The starting design is a 66-residue minibinder set against an AMP-binding enzyme C-terminal domain-containing protein from Obtectomera.

Target sequence: MKHPGVLQVAVTGIPDRECGDLVVACVVPKPGCSPTAQEIKNLVKDSLTDSKQLRGGVIFLKELPTTSTSKINRQKLKEMVLDLPRE

Starting design: PSELDLRLESLKNALEKEDDPLFGLTYGIIAIIAVREAGYSKNSPETKKFAAEAEAIYDRSAARNQ

Structure prediction before any mutation:
């Protein structure tokens, strides 16, 4: 497996009427790298069990949203995930 | 303990303090990526160790939140 080229990751859930919350990975690629959604899903599939899979998809961002204290802004992250196409 | 072990332990502690309800999944994904970027295969003891830790964290969090 080649080097995935990921700088940062955050995870959130989105509601699904049939399956409960679906897990979405929000990935910031390293400069010059182009990881694919399938590569990210495969890393998880290969190493973690069924309930931990990225069934909500993968979103690629240039940066993760942060608060004034530099913590991940979970509210903004959730909003971005709902407004963007997921792969 | 390796440099990778120390980095991932620090990450785990930081994520736990953020009160992330998906902490185990966040940690697991980052750890697997970091292990693979360090050159370990999916079947290596290092990859399996960190994956198992992530599974335990997720399962423990799910039980507490019931």

The binder's second helix lays L22, L25, T26, I29, I32 and I33 across a largely nonpolar target surface that includes V6, V9, V11, V23, L43 and V44. Its third helix meets the target's S47, L48, T49 and K52, while an acidic binder loop reaches the target's R74. All structures and binding effects described here come from computation, and none has been measured. Each candidate is made from the current lead, which at first is the starting design.

## Candidate 1: E to D at position 18

This substitution shortens an acidic loop residue that forms a salt bridge with the target's R74. The variant shows unchanged predicted binding, and the starting design remains the lead. Aspartate makes the same bridge, which suggests that the loop can bring either length of side chain within reach of the arginine.

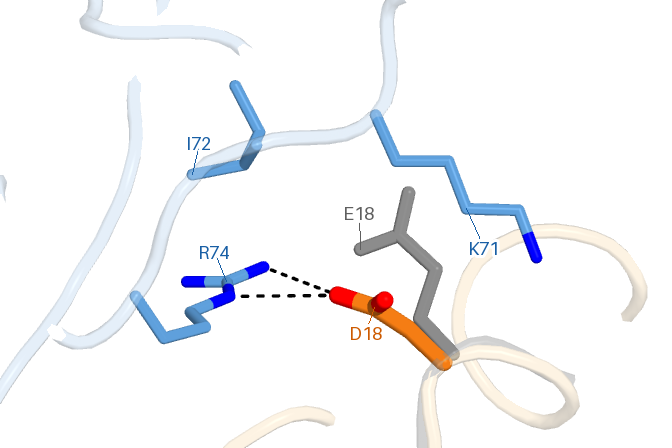
E to D at position 18, with the old side chain in gray, the new one in orange, and target residues K71, I72 and R74 in blue. Each close-up shows one of several predicted models, with close polar atoms joined by dashes; a bond that most other predictions lack is treated as absent in the text.

## Candidate 2: I to L at position 30

Leucine replaces an isoleucine in the second helix that only grazes the target's V9. For binding to the target, the substitution is predicted to be neutral, and it is not kept. Leucine rests more fully against that valine, but the closer contact appears to be worth little.

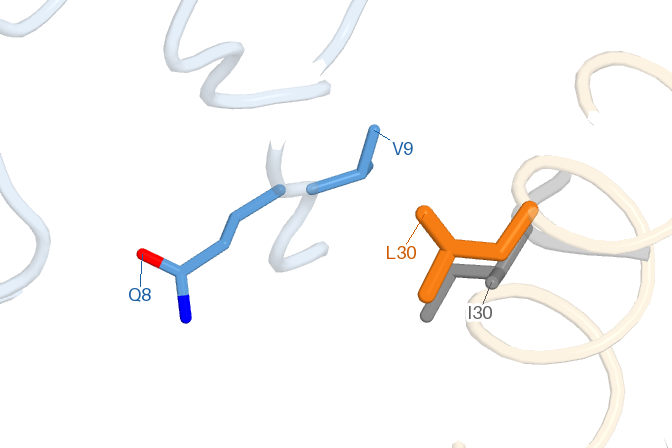
I to L at position 30, beside target residues Q8 and V9.

## Candidate 3: E to D at position 37

The binder's E37, in the second helix, lies against the target's H3 and P4 and pairs with its K30. Shortening it to aspartate has no appreciable effect on computed binding, so the lead stands.

Aspartate keeps the salt bridge and exchanges the packing for hydrogen bonds with the target's H3 and the backbone of its G5 and V6. Several nonpolar contacts shift along the helix, and the gains and losses may roughly cancel.

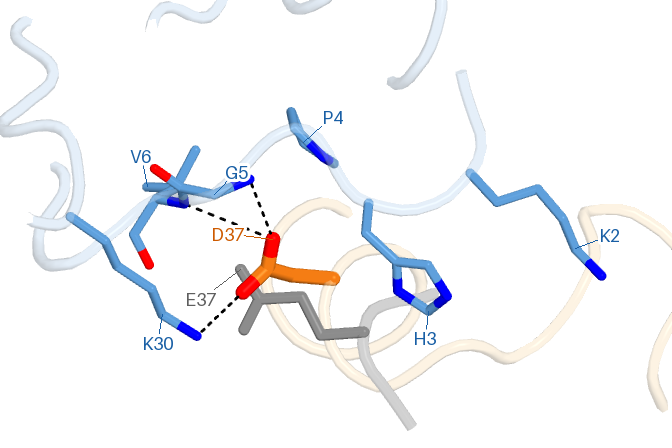
E to D at position 37, with target residues K2 through V6 and K30.

## Candidate 4: I to L at position 32

Here leucine replaces a second-helix isoleucine that touches L43 and S47 on a target helix. The substitution likely makes a tighter binder, according to the prediction, and this candidate becomes the current lead.

Leucine holds both contacts and also reaches the target's L48, while the binder's neighboring I33 gains contact with the target's L43. Leucine branches farther from the backbone than isoleucine, which probably puts its bulk where this surface can use it. It is also generally more at home in a helix.

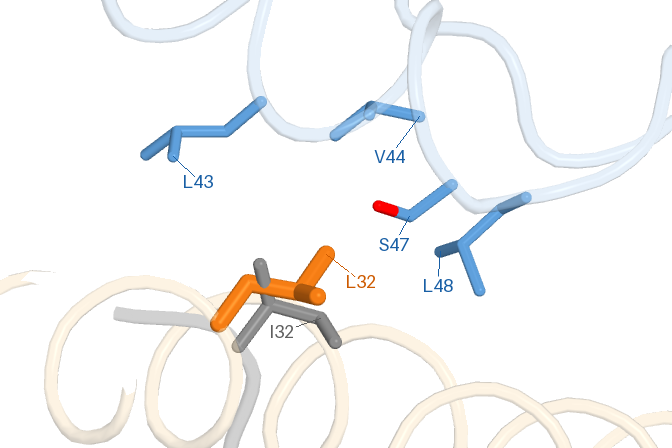
I to L at position 32, with target residues L43, V44, S47 and L48.

## Candidate 5: I to R at position 30

In the current lead, the binder's I30 rests on the target's V9, and this candidate puts a long, positively charged arginine there. On the prediction, I'd call the substitution neutral for binding, and isoleucine stays. Arginine still contacts the valine, presumably through its hydrocarbon stem. With isoleucine, leucine and arginine faring alike, the position looks permissive.

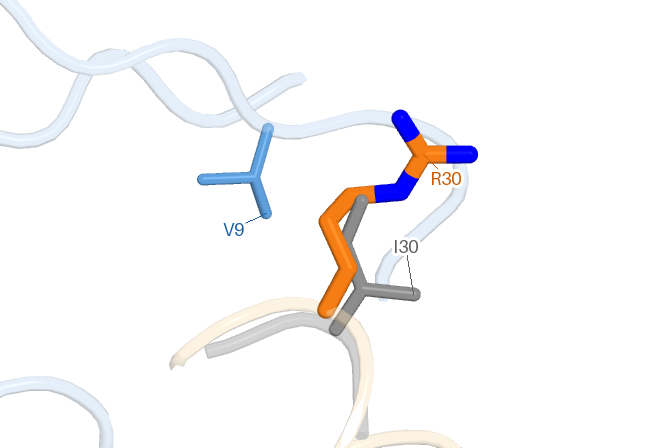
I to R at position 30, next to the target's V9.

## Candidate 6: K to A at position 42

The binder's K42, a loop residue lying against the target's D46, is trimmed to alanine. The model estimates that binding does not change, and the lead keeps its lysine. Alanine makes only glancing contact with the target's D46 and S47, so the longer, charged side chain seems to contribute little.

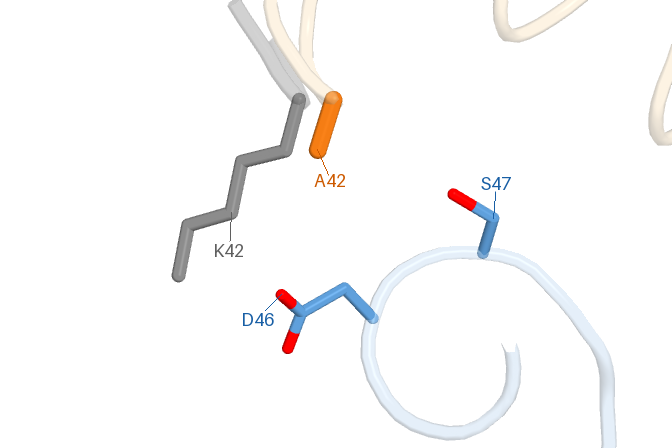
K to A at position 42, near target residues D46 and S47.

## Candidate 7: E to K at position 55

This substitution reverses a charge in the third helix. The glutamate touches the target's L48, T49 and K52, forming hydrogen bonds to the threonine's side chain and backbone and a salt bridge to the lysine. The variant shows far poorer predicted binding and is set aside.

The new lysine merely brushes the target's L48 and T49. The hydrogen bonds and salt bridge are gone, and the binder's D59 also loses its bridge to the target's K52. A positive charge probably both dismantles this polar network and repels the target's lysine.

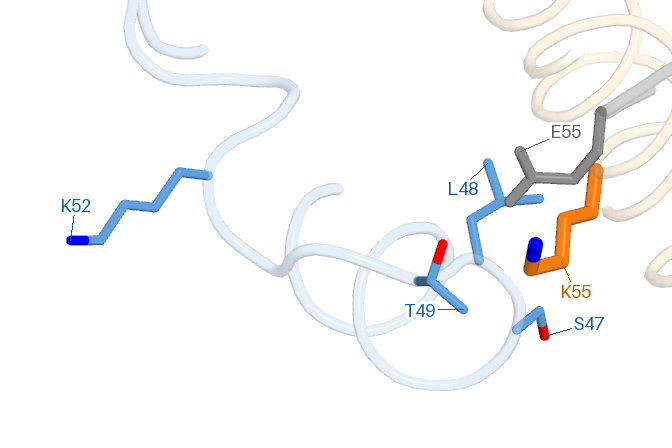
E to K at position 55, with target residues S47, L48, T49 and K52.

## Candidate 8: L to F at position 32

An aromatic ring replaces the leucine that contacts the target's L43, S47 and L48. For modelled binding, the substitution is neutral, and leucine is carried forward.

Phenylalanine meets the same residues, and the binder's R36 gains contact with the target's K2 and a salt bridge to its D46, without net benefit. Both leucine and phenylalanine reach the target's L48, as the starting isoleucine does not, so reach may matter more than added bulk.

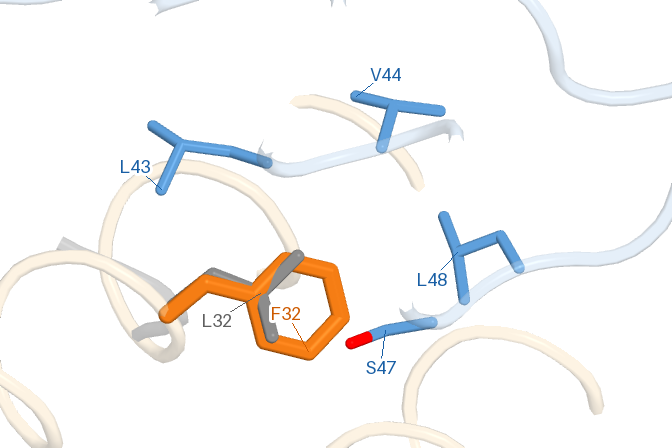
L to F at position 32, with target residues L43, V44, S47 and L48.

## Candidate 9: A to I at position 51

The binder's A51 sits in the third helix with its methyl group against the target's S47. Enlarging it to isoleucine weakens predicted binding, and the lead is unchanged.

Isoleucine adds contact with the target's L48. However, the binder's E55 loses its hydrogen bond to the side chain of target T49, and the binder's K42 parts from target D46. The branched side chain probably acts as a wedge where the two proteins approach closely.

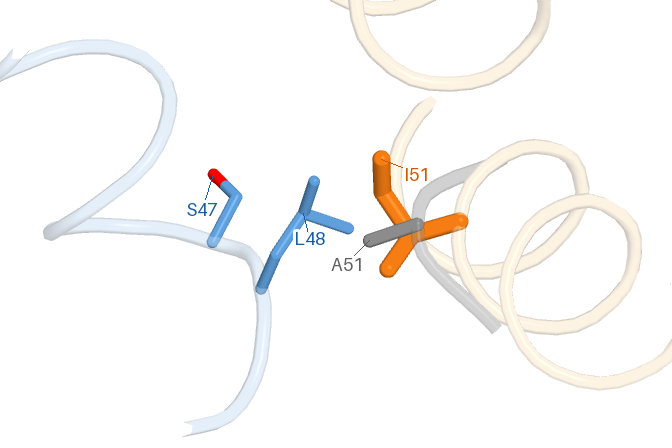
A to I at position 51, facing target residues S47 and L48.

## Candidate 10: D to S at position 20

Serine removes the charge from a loop aspartate that lies against the target's R74 and forms a salt bridge with it. The binder is expected to be neither tighter nor looser than the current lead, and the substitution is not adopted.

Serine scarcely reaches the arginine, while the binder's T26 gains a hydrogen bond to the backbone of target V11. Either that bond compensates or the bridge is worth little, as is common for ion pairs exposed to water.

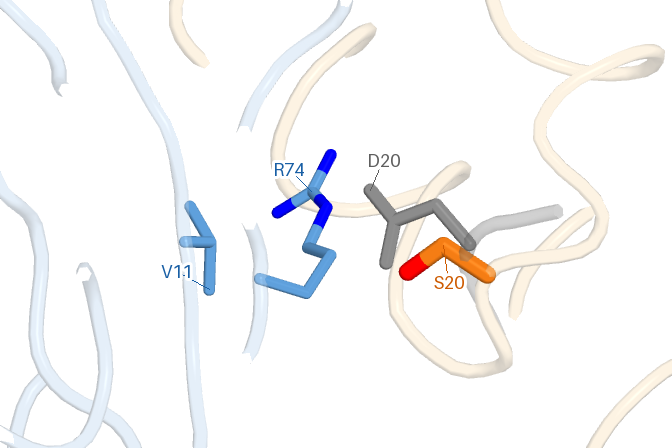
D to S at position 20, with target residues V11 and R74.

## Candidate 11: L to R at position 25

Arginine replaces a second-helix leucine that nestles against the target's V11, V23 and K52. I'd call this a loser for predicted binding, and the lead retains leucine.

Arginine still touches the target's V23 and makes a hydrogen bond to the backbone of its S51, but gives up the other contacts. Farther along the helix, despite some new packing, the binder's I29 loses target V44, and its L32 and I33 lose target L43. A long, charged side chain in this mostly nonpolar spot seems to unseat the helix.

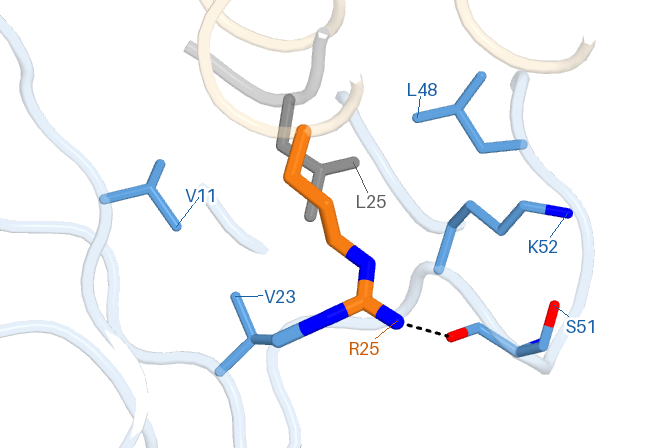
L to R at position 25, among target residues V11, V23, L48, S51 and K52.

## Candidate 12: S to I at position 61

The binder's S61, a small polar residue in the third helix, has no lasting contact with the target and here becomes isoleucine. The model estimates that the substitution greatly boosts binding, and this candidate becomes the current lead.

Isoleucine makes no steady contact with the target either, and the changes appear elsewhere. The binder's F23 gains the target's I72, its L22 moves from target V11 to V23, and its D19 takes over from its D20 in pairing with target R74. Isoleucine may improve the binder's internal packing and so reposition the start of the second helix, but the contacts alone do not explain a gain this large.

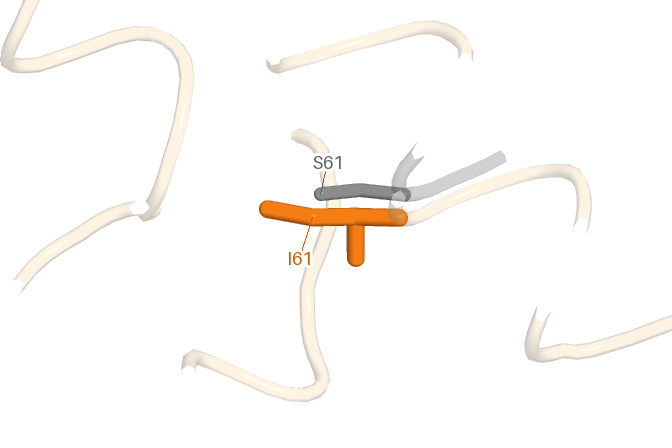
S to I at position 61, with no target residue close enough to be drawn.

## Candidate 13: Y to L at position 58

Leucine replaces a third-helix tyrosine that leans on the target's K52. The variant shows better predicted binding and takes over as the current lead.

Leucine keeps the contact with the lysine. Elsewhere, the binder's L22 gains target D21 and its R36 shifts from target H3 to P4, while its D19 loses the bridge to target R74 and its I29 loses target V11. These exchanges point to no clear cause, though a smaller side chain may let the helices settle more comfortably.

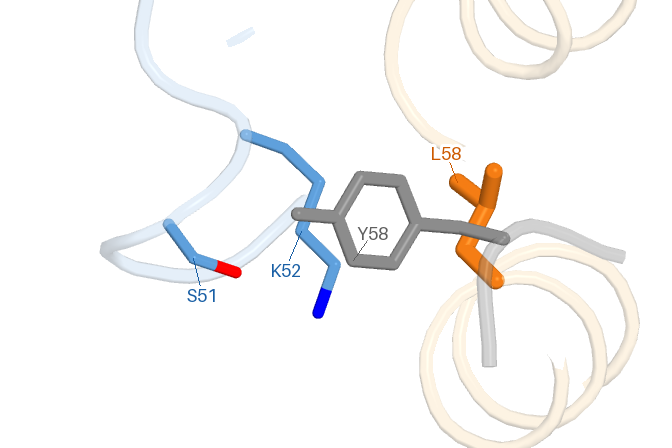
Y to L at position 58, beside target residues S51 and K52.

## Candidate 14: L to I at position 22

The binder's L22, early in the second helix, touches the target's D21 and V23. Exchanging it for isoleucine is computed to be neutral for binding, so leucine stays. Isoleucine keeps those contacts and adds the target's T12 and G13, and the binder's R36 gains a hydrogen bond to the backbone of target M1. Touching more residues evidently need not mean a better fit.

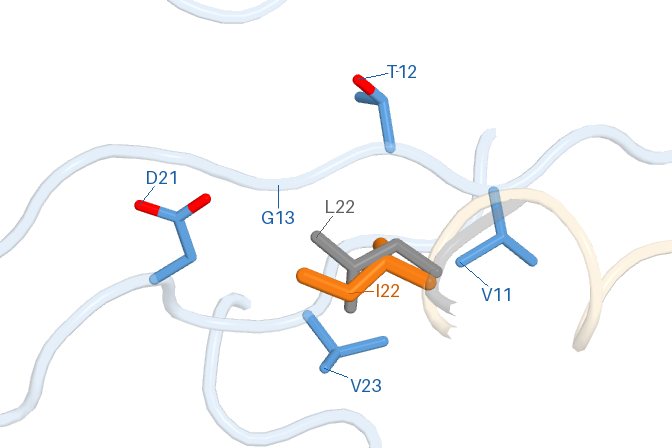
L to I at position 22, with target residues V11, T12, G13, D21 and V23.

## Candidate 15: A to W at position 51

Tryptophan replaces the third-helix alanine that faces the target's S47. The substitution sharply weakens modelled binding and is dropped.

Like isoleucine at this position, tryptophan contacts the target's S47 and L48. The binder's L25 gains target V23, but its I33 loses target L43. Both enlargements fare worse than alanine, and the larger carries the heavier penalty, which suggests that there is little room here.

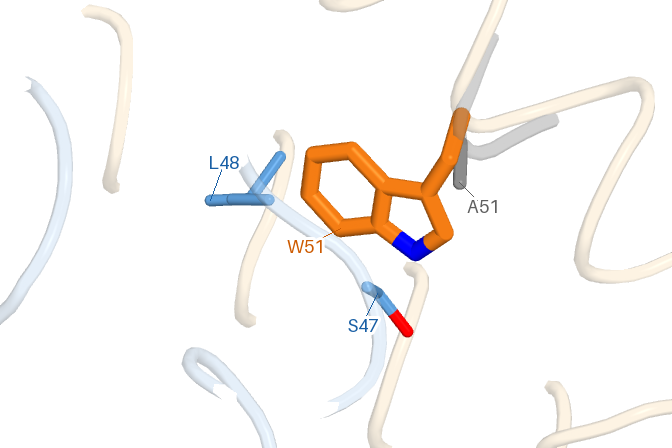
A to W at position 51, facing target residues S47 and L48.

## Candidate 16: L to W at position 58

The leucine lying against the target's K52 becomes tryptophan. Relative to the current lead, the result is predicted to be a much looser binder, and leucine is retained.

Tryptophan still touches the lysine, but the start of the second helix rearranges. The binder's F23 loses the target's I72 and R74, its L22 moves from target D21 to V11, and its D20 pairs with target R74 again. This partly reverses the changes seen with S to I at position 61. Since leucine outperforms both tyrosine and tryptophan, a large ring probably crowds this region.

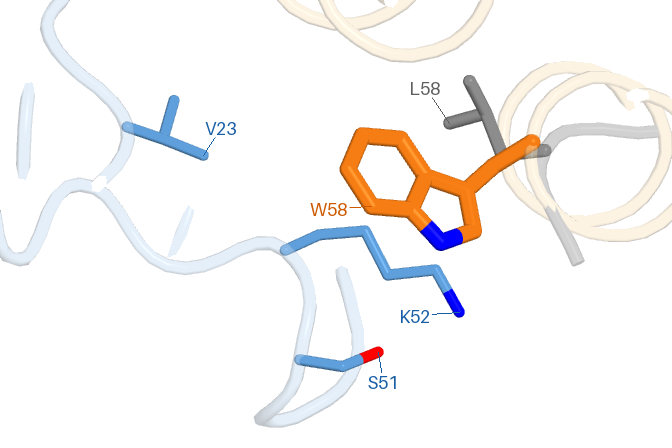
L to W at position 58, with target residues V23, S51 and K52.

## Candidate 17: E to Q at position 55

Glutamine preserves the approximate shape of the binder's E55 but removes its charge. In the current lead, this glutamate forms hydrogen bonds with the target's T49 and a salt bridge with its K52. The model estimates that the substitution greatly diminishes binding, and glutamate stays.

Glutamine still touches the threonine and bonds to its backbone, but loses the bond to its side chain and all contact with the lysine. As both glutamine and lysine fare far worse at this position, the negatively charged carboxylate itself appears to be what matters.

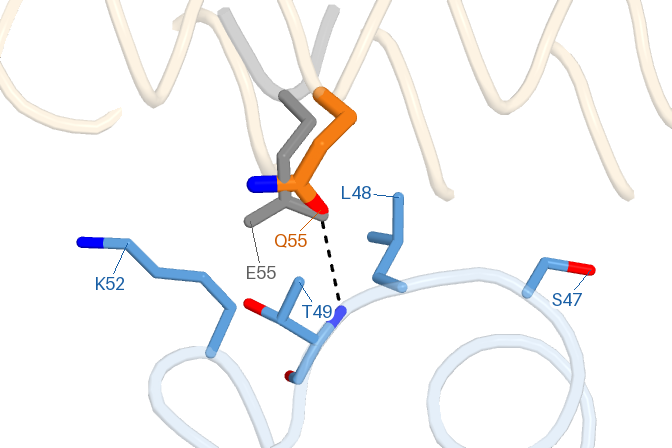
E to Q at position 55, with target residues S47, L48, T49 and K52.

## The final design and what the target favors

The best design is candidate 13, which combines I to L at position 32, S to I at position 61 and Y to L at position 58. Its predicted binding is far better than that of the starting design, and its interface is modelled with confidence.

Final design: PSELDLRLESLKNALEKEDDPLFGLTYGIIALIAVREAGYSKNSPETKKFAAEAEAILDRIAARNQ

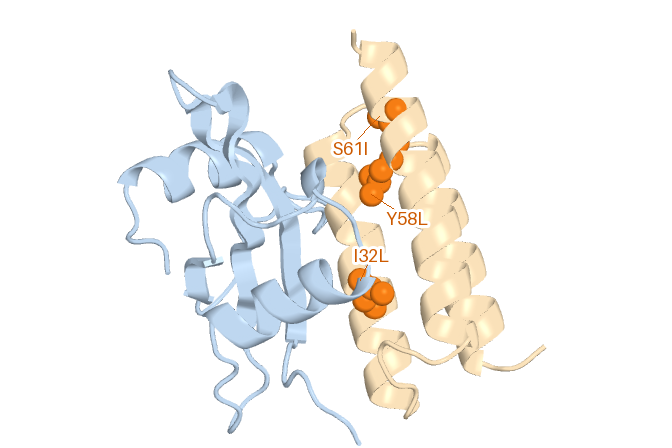
The whole final complex, with the target in pale blue, the binder in pale orange, and the substituted side chains at binder positions 32, 58 and 61 as orange spheres.

The predictions favor a nonpolar face on the binder's second helix, where L22, F23, L25, I29, L32 and I33 cover a target surface rich in valine and leucine. Position 32 does best with leucine or phenylalanine, both of which reach the target's L48, and position 25 prefers leucine to a charged arginine. By contrast, binder positions 18, 20, 22, 30, 37 and 42 accept the substitutions tried with little computed change.

On the third helix, the predictions favor glutamate at position 55, joining the target's T49 and K52, with the binder's D59 pairing with the same lysine. Around that polar anchor they favor a small alanine at position 51, a compact leucine at position 58 and a nonpolar isoleucine at position 61, even though the last lies away from the target. The changes to avoid are added bulk at position 51, a large aromatic ring at position 58, and removal or reversal of the negative charge at position 55.